# A helical minibinder against a MoaD family protein

The target is a MoaD family protein from Methanosarcinales, possibly a single domain of it, with the sequence: MVIVKFFSTLRNITEVREAIIEQEGSVYDILNALLSNYGDLKEAIFDEKGDIYINILLNGRNIEYLNGPATMVSQHDTLYLFPPIAGG

The starting design is a 63-residue minibinder: EKISNKEIKFYLKILAQLIIEGGDPEDLKEFVDIFYNQLKSSGNFSKDSFRKMVKKVIKKYKN

The predicted pose of the binder on its target:
């Protein structure tokens, strides 16, 4: 299972600290799977073009220093989701 | 391998945002642990340097 943890304003939307996703795939695949139960996250995570605009850490490391949204996520991995940095 | 200064700045920006928002203190605490563990696992780590970085950000945005 993949654990997804919500921080700050994202937690206000989900009203839970974490969710469990019973699949493997890219970060993009895991985020889309979340929308099945947390549809209100769609506009909070994805821009109008469908691109991710939040900050995502895989096991504590920002995916931008890995393979971005294409980064592969395995069972027992944890994704940490943070809202965008203000000022942008 | 070694965590870059650019990557450290990313963590510091998230830390600052969590402090400014003043939301759930458990978010801040959990993020501080994440940041610490990344510095520790990179092998380029001083516990005192970490404390100083965090204190500077807290002082800047809580003051």
């Amino acid at each position: 299972m993949v654990i997804v943890k919500f921080f700050s304003t994202l937690r206000n939307i989900t009203e839970v600290r974490e969710a469990i996703i019973e699949q493997e795939g890219s970060v993009y695949d895991i985020l889309n799977a979340l929308l099945s139960n947390y549809g209100d996250l769609k506009e909070a995570i994805f821009d109008e073009k469908g691109d991710i605009y939040i900050n995502i850490l895989l096991n504590g490391r920002n995916i931008e220093y890995l393979n971005g949204p294409a980064t592969m996520v395995s069972q027992h991995d944890t994704l940490y989701l943070f809202p965008p940095i203000a000022g942008g | 391998e070694k965590i870059s200064n650019k990557e450290i700045k990313f963590y510091l920006k998230i830390l600052a945002q969590l402090i400014i928002e003043g939301g759930d203190p458990e978010d801040l605490k959990e993020f501080v642990d994440i940041f610490y563990n990344q510095l520790k696992s990179s092998g380029n780590f001083s516990k005192d340097s970490f404390r100083k970085m965090v204190k500077k950000v807290i002082k800047k945005y809580k003051n």

All structures and effects on binding here are computed, and none has been tested by experiment.

The binder lays its first two helices across the target's strands and adjoining loops. From helix 1, F10 rests on target N55, L57 and N62, and I14 on target F82 and I85. From helix 2, F31 meets target F82, and I34 meets target G60 and Y80. Salt bridges flank this patch, linking binder E7 to target R61, binder E30 to target K5, and binder D24 and D27 to target R11. Each step alters the current lead, the best design so far.

## Step 1: Q17->T

Introduce Q17->T and what you get is a predicted improvement in binding. In helix 1, the glutamine hydrogen-bonds to the backbone of target P84 and A86. Threonine keeps the bond to A86 and nestles against target I85 and A86, while binder L18 comes into contact with target F82. A short side chain offering both a hydroxyl and a methyl group probably suits this loop better than a long, flexible one. The variant becomes the current lead.

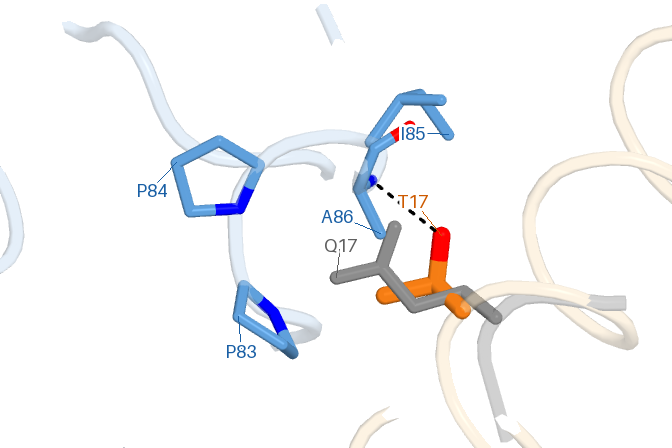
Q17->T beside target P83, P84, I85 and A86, with the old side chain in gray, the new in orange and target residues in blue. Dashes in these pictures mark polar contacts in a single prediction; the description keeps to bonds found in a majority of the models.

## Step 2: I14->L/G23->S

If you make I14->L/G23->S in this binder, predicted binding goes up. Leucine stays against target F82 and I85 but gives up isoleucine's contact with target N55. The loop serine only grazes target S8, and binder D27 loses its hydrogen bond to that residue's backbone. The contacts do not explain the gain, and neither substitution can take sole credit. Both join T17 in the current lead.

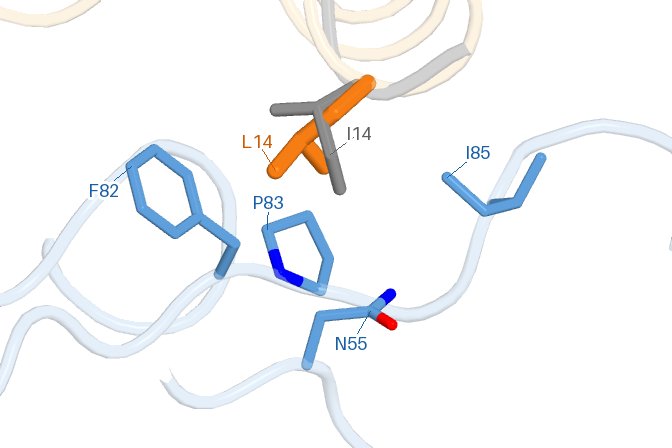
I14->L among target N55, F82, P83 and I85.

## Step 3: E7->I/K13->W

The mutant E7->I/K13->W has diminished predicted binding. In helix 1, isoleucine still leans on target Y65 but cannot make glutamate's salt bridge to target R61. Tryptophan lies against target I85 as lysine did, while binder L14 loses touch with I85. The lost charge pair and the added bulk are both plausible causes, and the lead is unchanged.

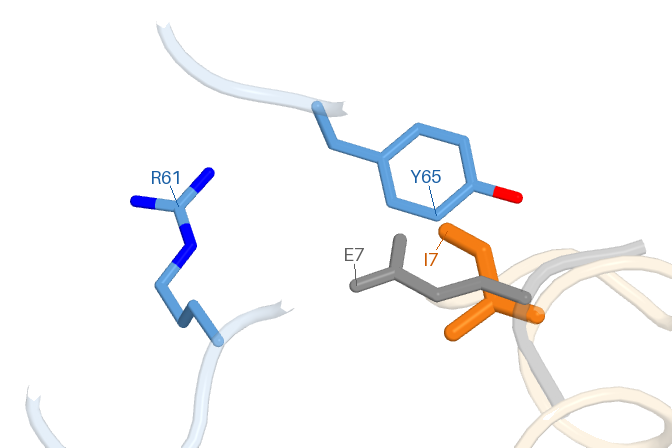
E7->I with target R61 and Y65.

## Step 4: L14->F

Given L14->F, the variant is expected to fall far short of the current lead in binding the target. Phenylalanine reaches the same target residues as leucine, F82 and I85, but binder T17 loses its hydrogen bond to the backbone of target A86. The rigid ring may be too large for this spot, disturbing the neighboring fit. Leucine stays.

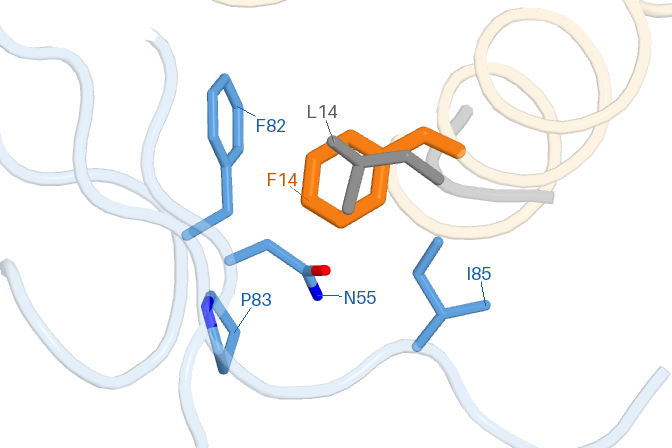
L14->F among target N55, F82, P83 and I85.

## Step 5: D27->V/Q38->N

The D27->V/Q38->N variant's predicted affinity for the target decreases sharply. Both positions lie in helix 2. Valine retains aspartate's contact with target F7 but forfeits its salt bridges to target R11 and R17, and binder D24 also lets go of R17. Asparagine, shorter than glutamine, loses the hydrogen bond to the backbone of target N59 and only brushes target N59, G60 and R61. Either loss could matter, and the pair is dropped.

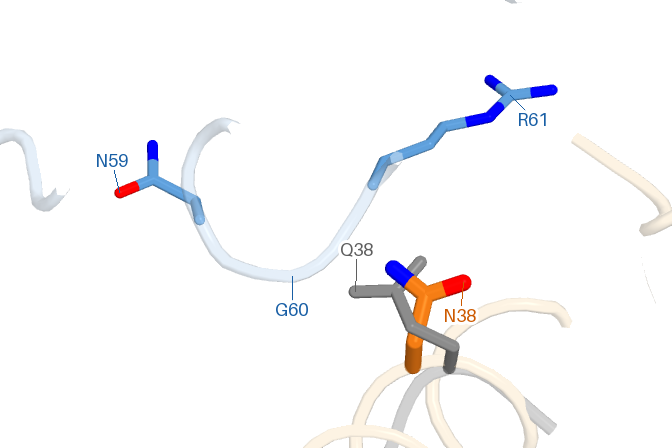
Q38->N near target N59, G60 and R61.

## Step 6: K13->R

With the binder modified through K13->R, its modeled affinity holds steady. Arginine lies along target I85 just as lysine does, so a long, flexible side chain of either kind seems to serve. The lead keeps lysine.

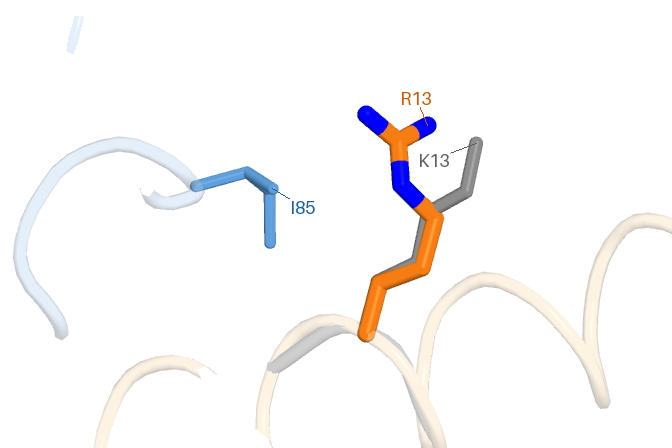
K13->R beside target I85.

## Step 7: L18->V

Introduce L18->V and the prediction is a decline in binding. Valine still touches target F82 from helix 1, and binder E21 and S23 make new contacts with target S8. Being shorter and less suited to a helix, valine probably fills the space beside F82 less well. L18 is retained.

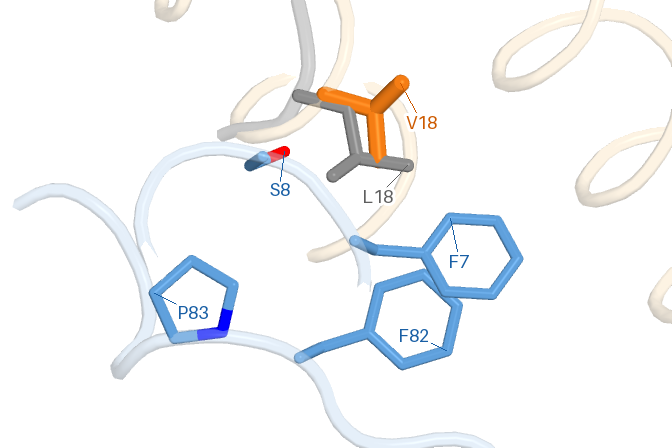
L18->V with target F7, S8, F82 and P83.

## Step 8: L18->G/F31->V

Make L18->G/F31->V, and computed binding goes down. Both original side chains rest on target F82. Valine at 31 still reaches it, but glycine at 18 makes no lasting contact, and binder T17 no longer nestles against target I85 and A86. Thinner hydrophobic cover around F82 is a likely cause, though the shares of the two substitutions are unknown. Neither is kept.

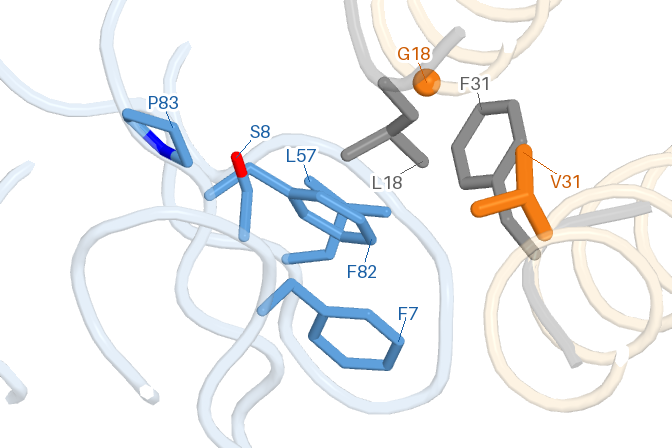
L18->G/F31->V with target F7, S8, L57, F82 and P83.

## Step 9: E1->D/L39->V

In the mutant E1->D/L39->V, predicted binding is preserved. Neither the binder's first residue nor position 39 in helix 2 engages the target consistently, before or after, which probably explains the indifference. The lead stays as it is.

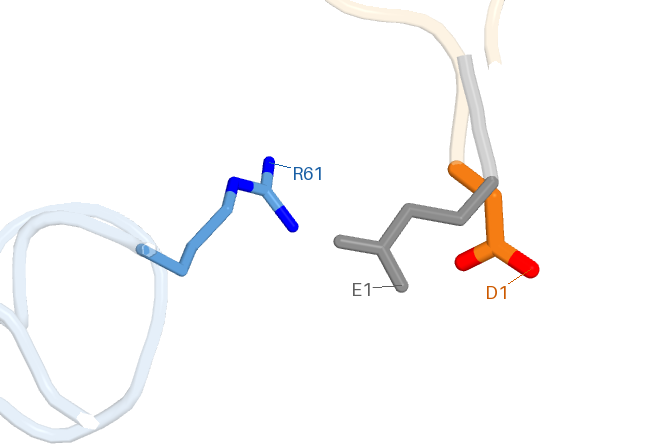
E1->D shown with target R61.

## Step 10: K6->E/R51->I

Given K6->E/R51->I, the variant is expected to roughly equal the current lead in binding. Position 6 in helix 1 only skims target Y65 with either charge, and position 51 in helix 3 stays clear of the target. A new contact between binder E21 and target P83 brings no evident benefit, and the pair is not adopted.

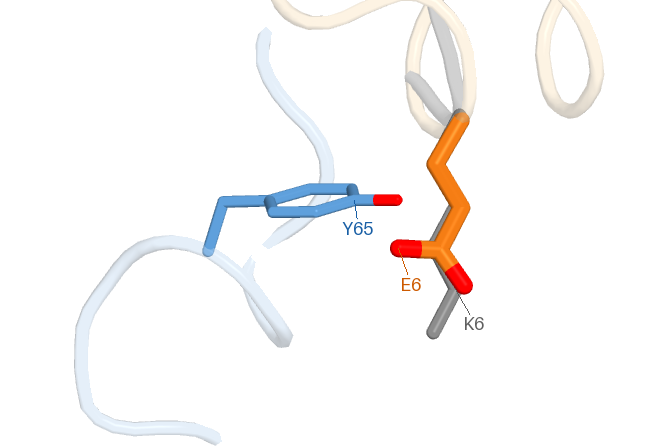
K6->E near target Y65.

## Step 11: K6->E

The K6->E variant's predicted affinity is maintained. Glutamate, like lysine, has only glancing contact with target Y65. With the substitution isolated, charge at this edge of the interface appears to matter little. The lead keeps K6.

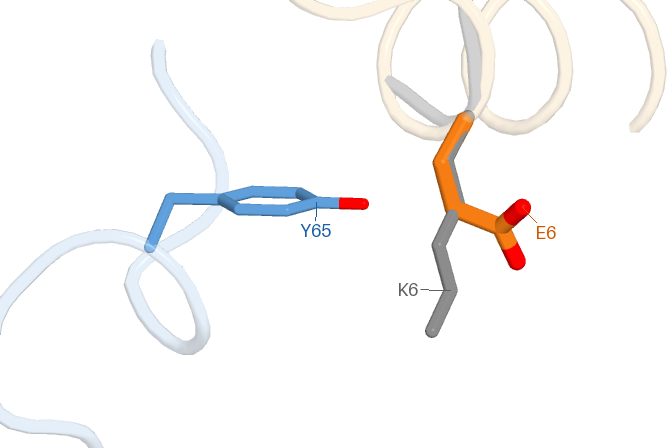
K6->E on its own, beside target Y65.

## Step 12: I34->P

When I34->P modifies the binder, its predicted affinity falls steeply. Isoleucine spans target G60 and Y80, whereas proline reaches only Y80. The effects spread to helix 1: binder F10 leaves target L57 and N62 and meets target I85, and binder Y11 loses its hydrogen bond to the backbone of target G60. Proline lacks the amide hydrogen that a helix needs, so it may distort helix 2 and reseat the binder. I34 stays.

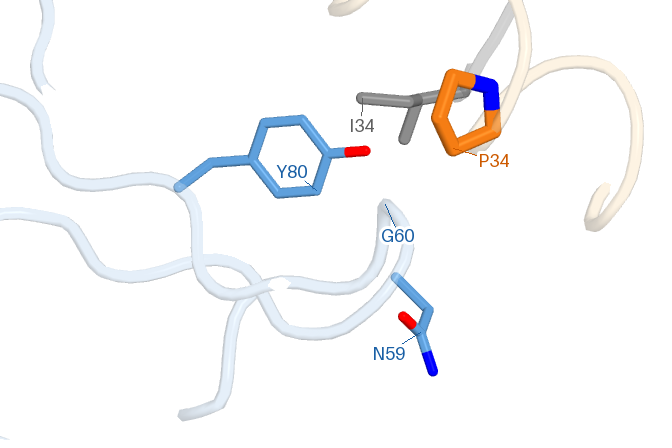
I34->P with target N59, G60 and Y80, the old binder superimposed on the new pose.

## Step 13: Q38->V

Introduce Q38->V and what you get is no real shift in predicted binding. Valine keeps contact with target G60 but gives up glutamine's hydrogen bond to target N59 and its contact with target R61. These seem dispensable, which points toward D27->V as the larger problem in step 5, although asparagine at 38 is not tested alone. The lead keeps Q38.

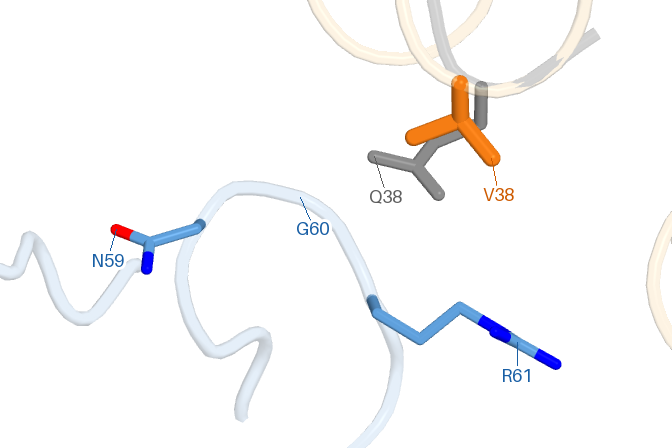
Q38->V near target N59, G60 and R61.

## Step 14: E1->D/S46->T

If you make E1->D/S46->T, modeled binding stays put. Aspartate at the binder's tip now just grazes target R61, while loop position 46 remains out of contact. Both substitutions are conservative and peripheral, and neither is carried forward.

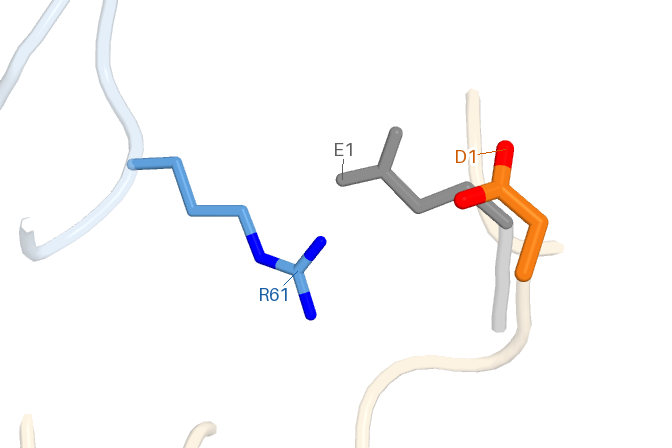
E1->D near target R61.

## Step 15: K6->E/K60->R

The mutant K6->E/K60->R preserves predicted binding. Binder position 6 again only skims target Y65, and binder position 60, in helix 3, trades one positive side chain for another without engaging the target. The lead is unchanged.

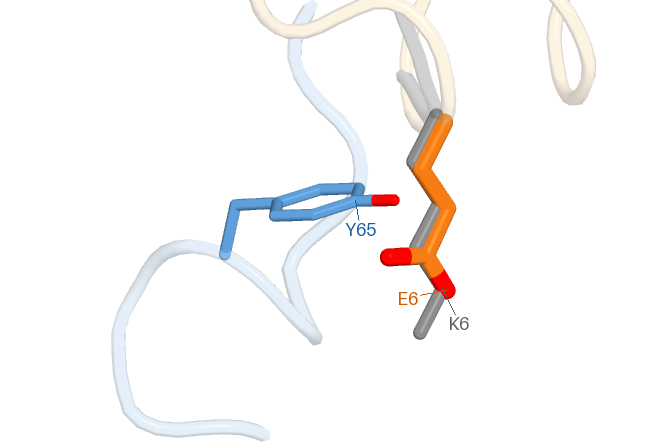
K6->E with target Y65.

## Step 16: D24->Y/E26->D

Given D24->Y/E26->D, the variant is expected to bind about as well as the current lead. In the loop, tyrosine gives up aspartate's salt bridges to target R11 and R17, instead lying against R11 and hydrogen-bonding to target N12. In helix 2, the new D26 pairs with both arginines, where glutamate paired only with R17, and binder D27 releases R17. The acidic residues seem able to share out this job in different ways. The pair is not adopted.

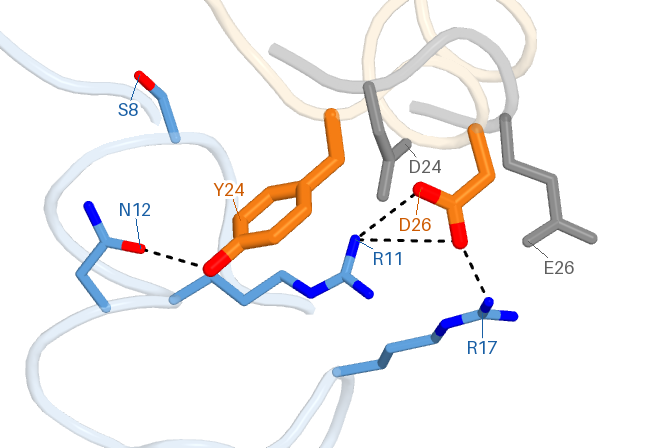
D24->Y/E26->D with target S8, R11, N12 and R17.

## Step 17: E26->F/F31->W

The E26->F/F31->W variant's computed affinity decreases. Phenylalanine at 26 rests against target R17 in place of a salt bridge, and binder D27 loses its own bridge to R17. Tryptophan at 31, despite its size, has only marginal contact with target F82. Weaker charge pairing, a poorly fitting ring or both may be responsible. The lead stands.

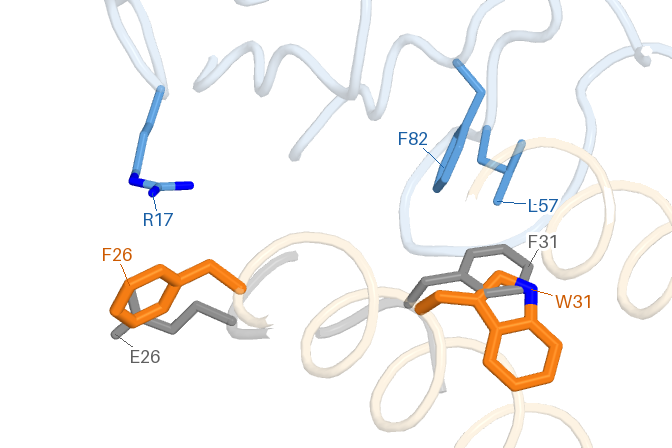
E26->F/F31->W with target R17, L57 and F82.

## Step 18: K6->D/E30->P

With the binder modified through K6->D/E30->P, its predicted affinity falls. Aspartate at 6 only skims target Y65, like the other residues tried there. Proline at 30 keeps contact with target F7 but loses glutamate's salt bridge to target K5, and binder D24 and D27 both release target R17. Proline is the likelier cause, since it removes a charge and may bend helix 2, but it is not isolated. Neither substitution is kept.

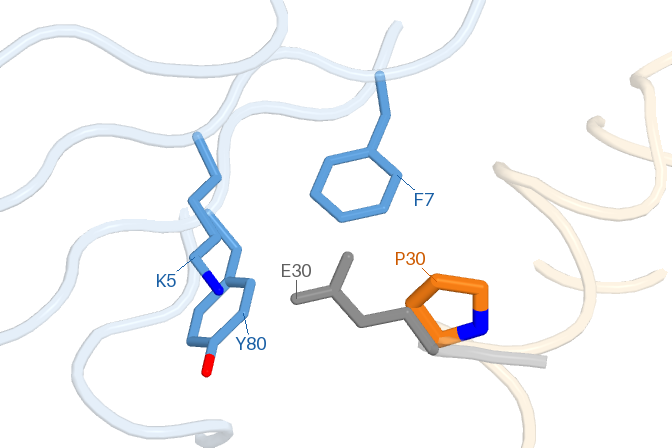
E30->P with target K5, F7 and Y80.

## Step 19: L18->W

Introduce L18->W and what you get is a large predicted decline in binding. Tryptophan touches target F7 as well as F82, but binder T17 loses both its snug fit against target I85 and A86 and its hydrogen bond to A86. The bulky ring probably pries helix 1 away from that loop. With valine also faring worse, leucine appears well sized for this position, and it stays.

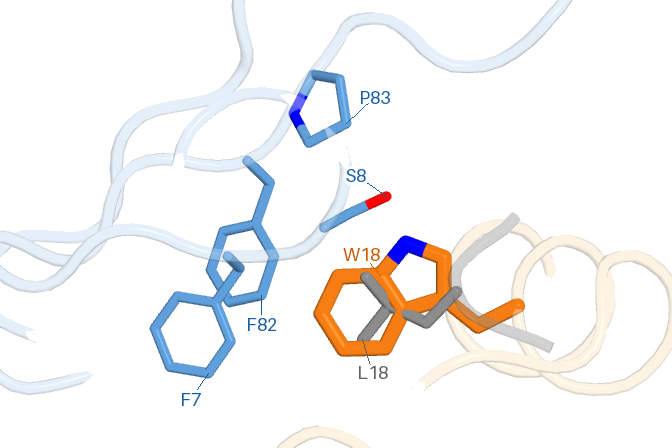
L18->W with target F7, S8, F82 and P83.

## The resulting design

The best design overall is the lead from step 2, carrying I14->L/Q17->T/G23->S: EKISNKEIKFYLKLLATLIIEGSDPEDLKEFVDIFYNQLKSSGNFSKDSFRKMVKKVIKKYKN

It is predicted to bind better than the starting design, and its interface is modeled with confidence.

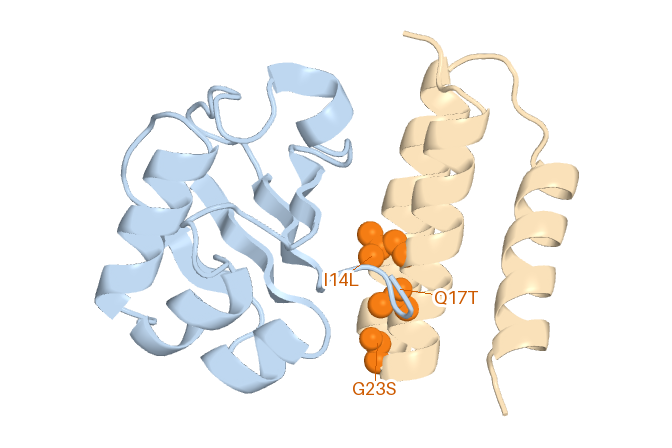
The whole final complex, with the target in pale blue, the binder in pale orange and side chains that differ from the start as orange spheres.

## What this target wants from a binder

The predictions favor a closely fitted hydrophobic center around target F82 and I85. Medium aliphatic side chains suit binder positions 14 and 18, with leucine at both in the best design. Large rings fare much worse at either, and valine falls short at 18. Phenylalanine is the safest choice at 31, though its replacements appear only in pairs. At 17, threonine is favored over glutamine for fitting against target I85 and A86 while bonding to the backbone. Binder I34 covers target G60 and Y80, and F10 and Y11, never varied, complete this side of the interface.

At the edges, the models favor acidic side chains facing the target's basic ones: binder E7 toward target R61, binder E30 toward target K5, and binder positions 24, 26 and 27 toward target R11 and R17. This evidence comes from paired substitutions, and the last cluster tolerates some rearrangement. Binder positions 1, 6, 39, 46, 51 and 60 offer latitude, as do arginine at 13 and valine at 38. The predictions argue against proline in helix 2, uncompensated loss of the acidic side chains, and added bulk that unseats T17.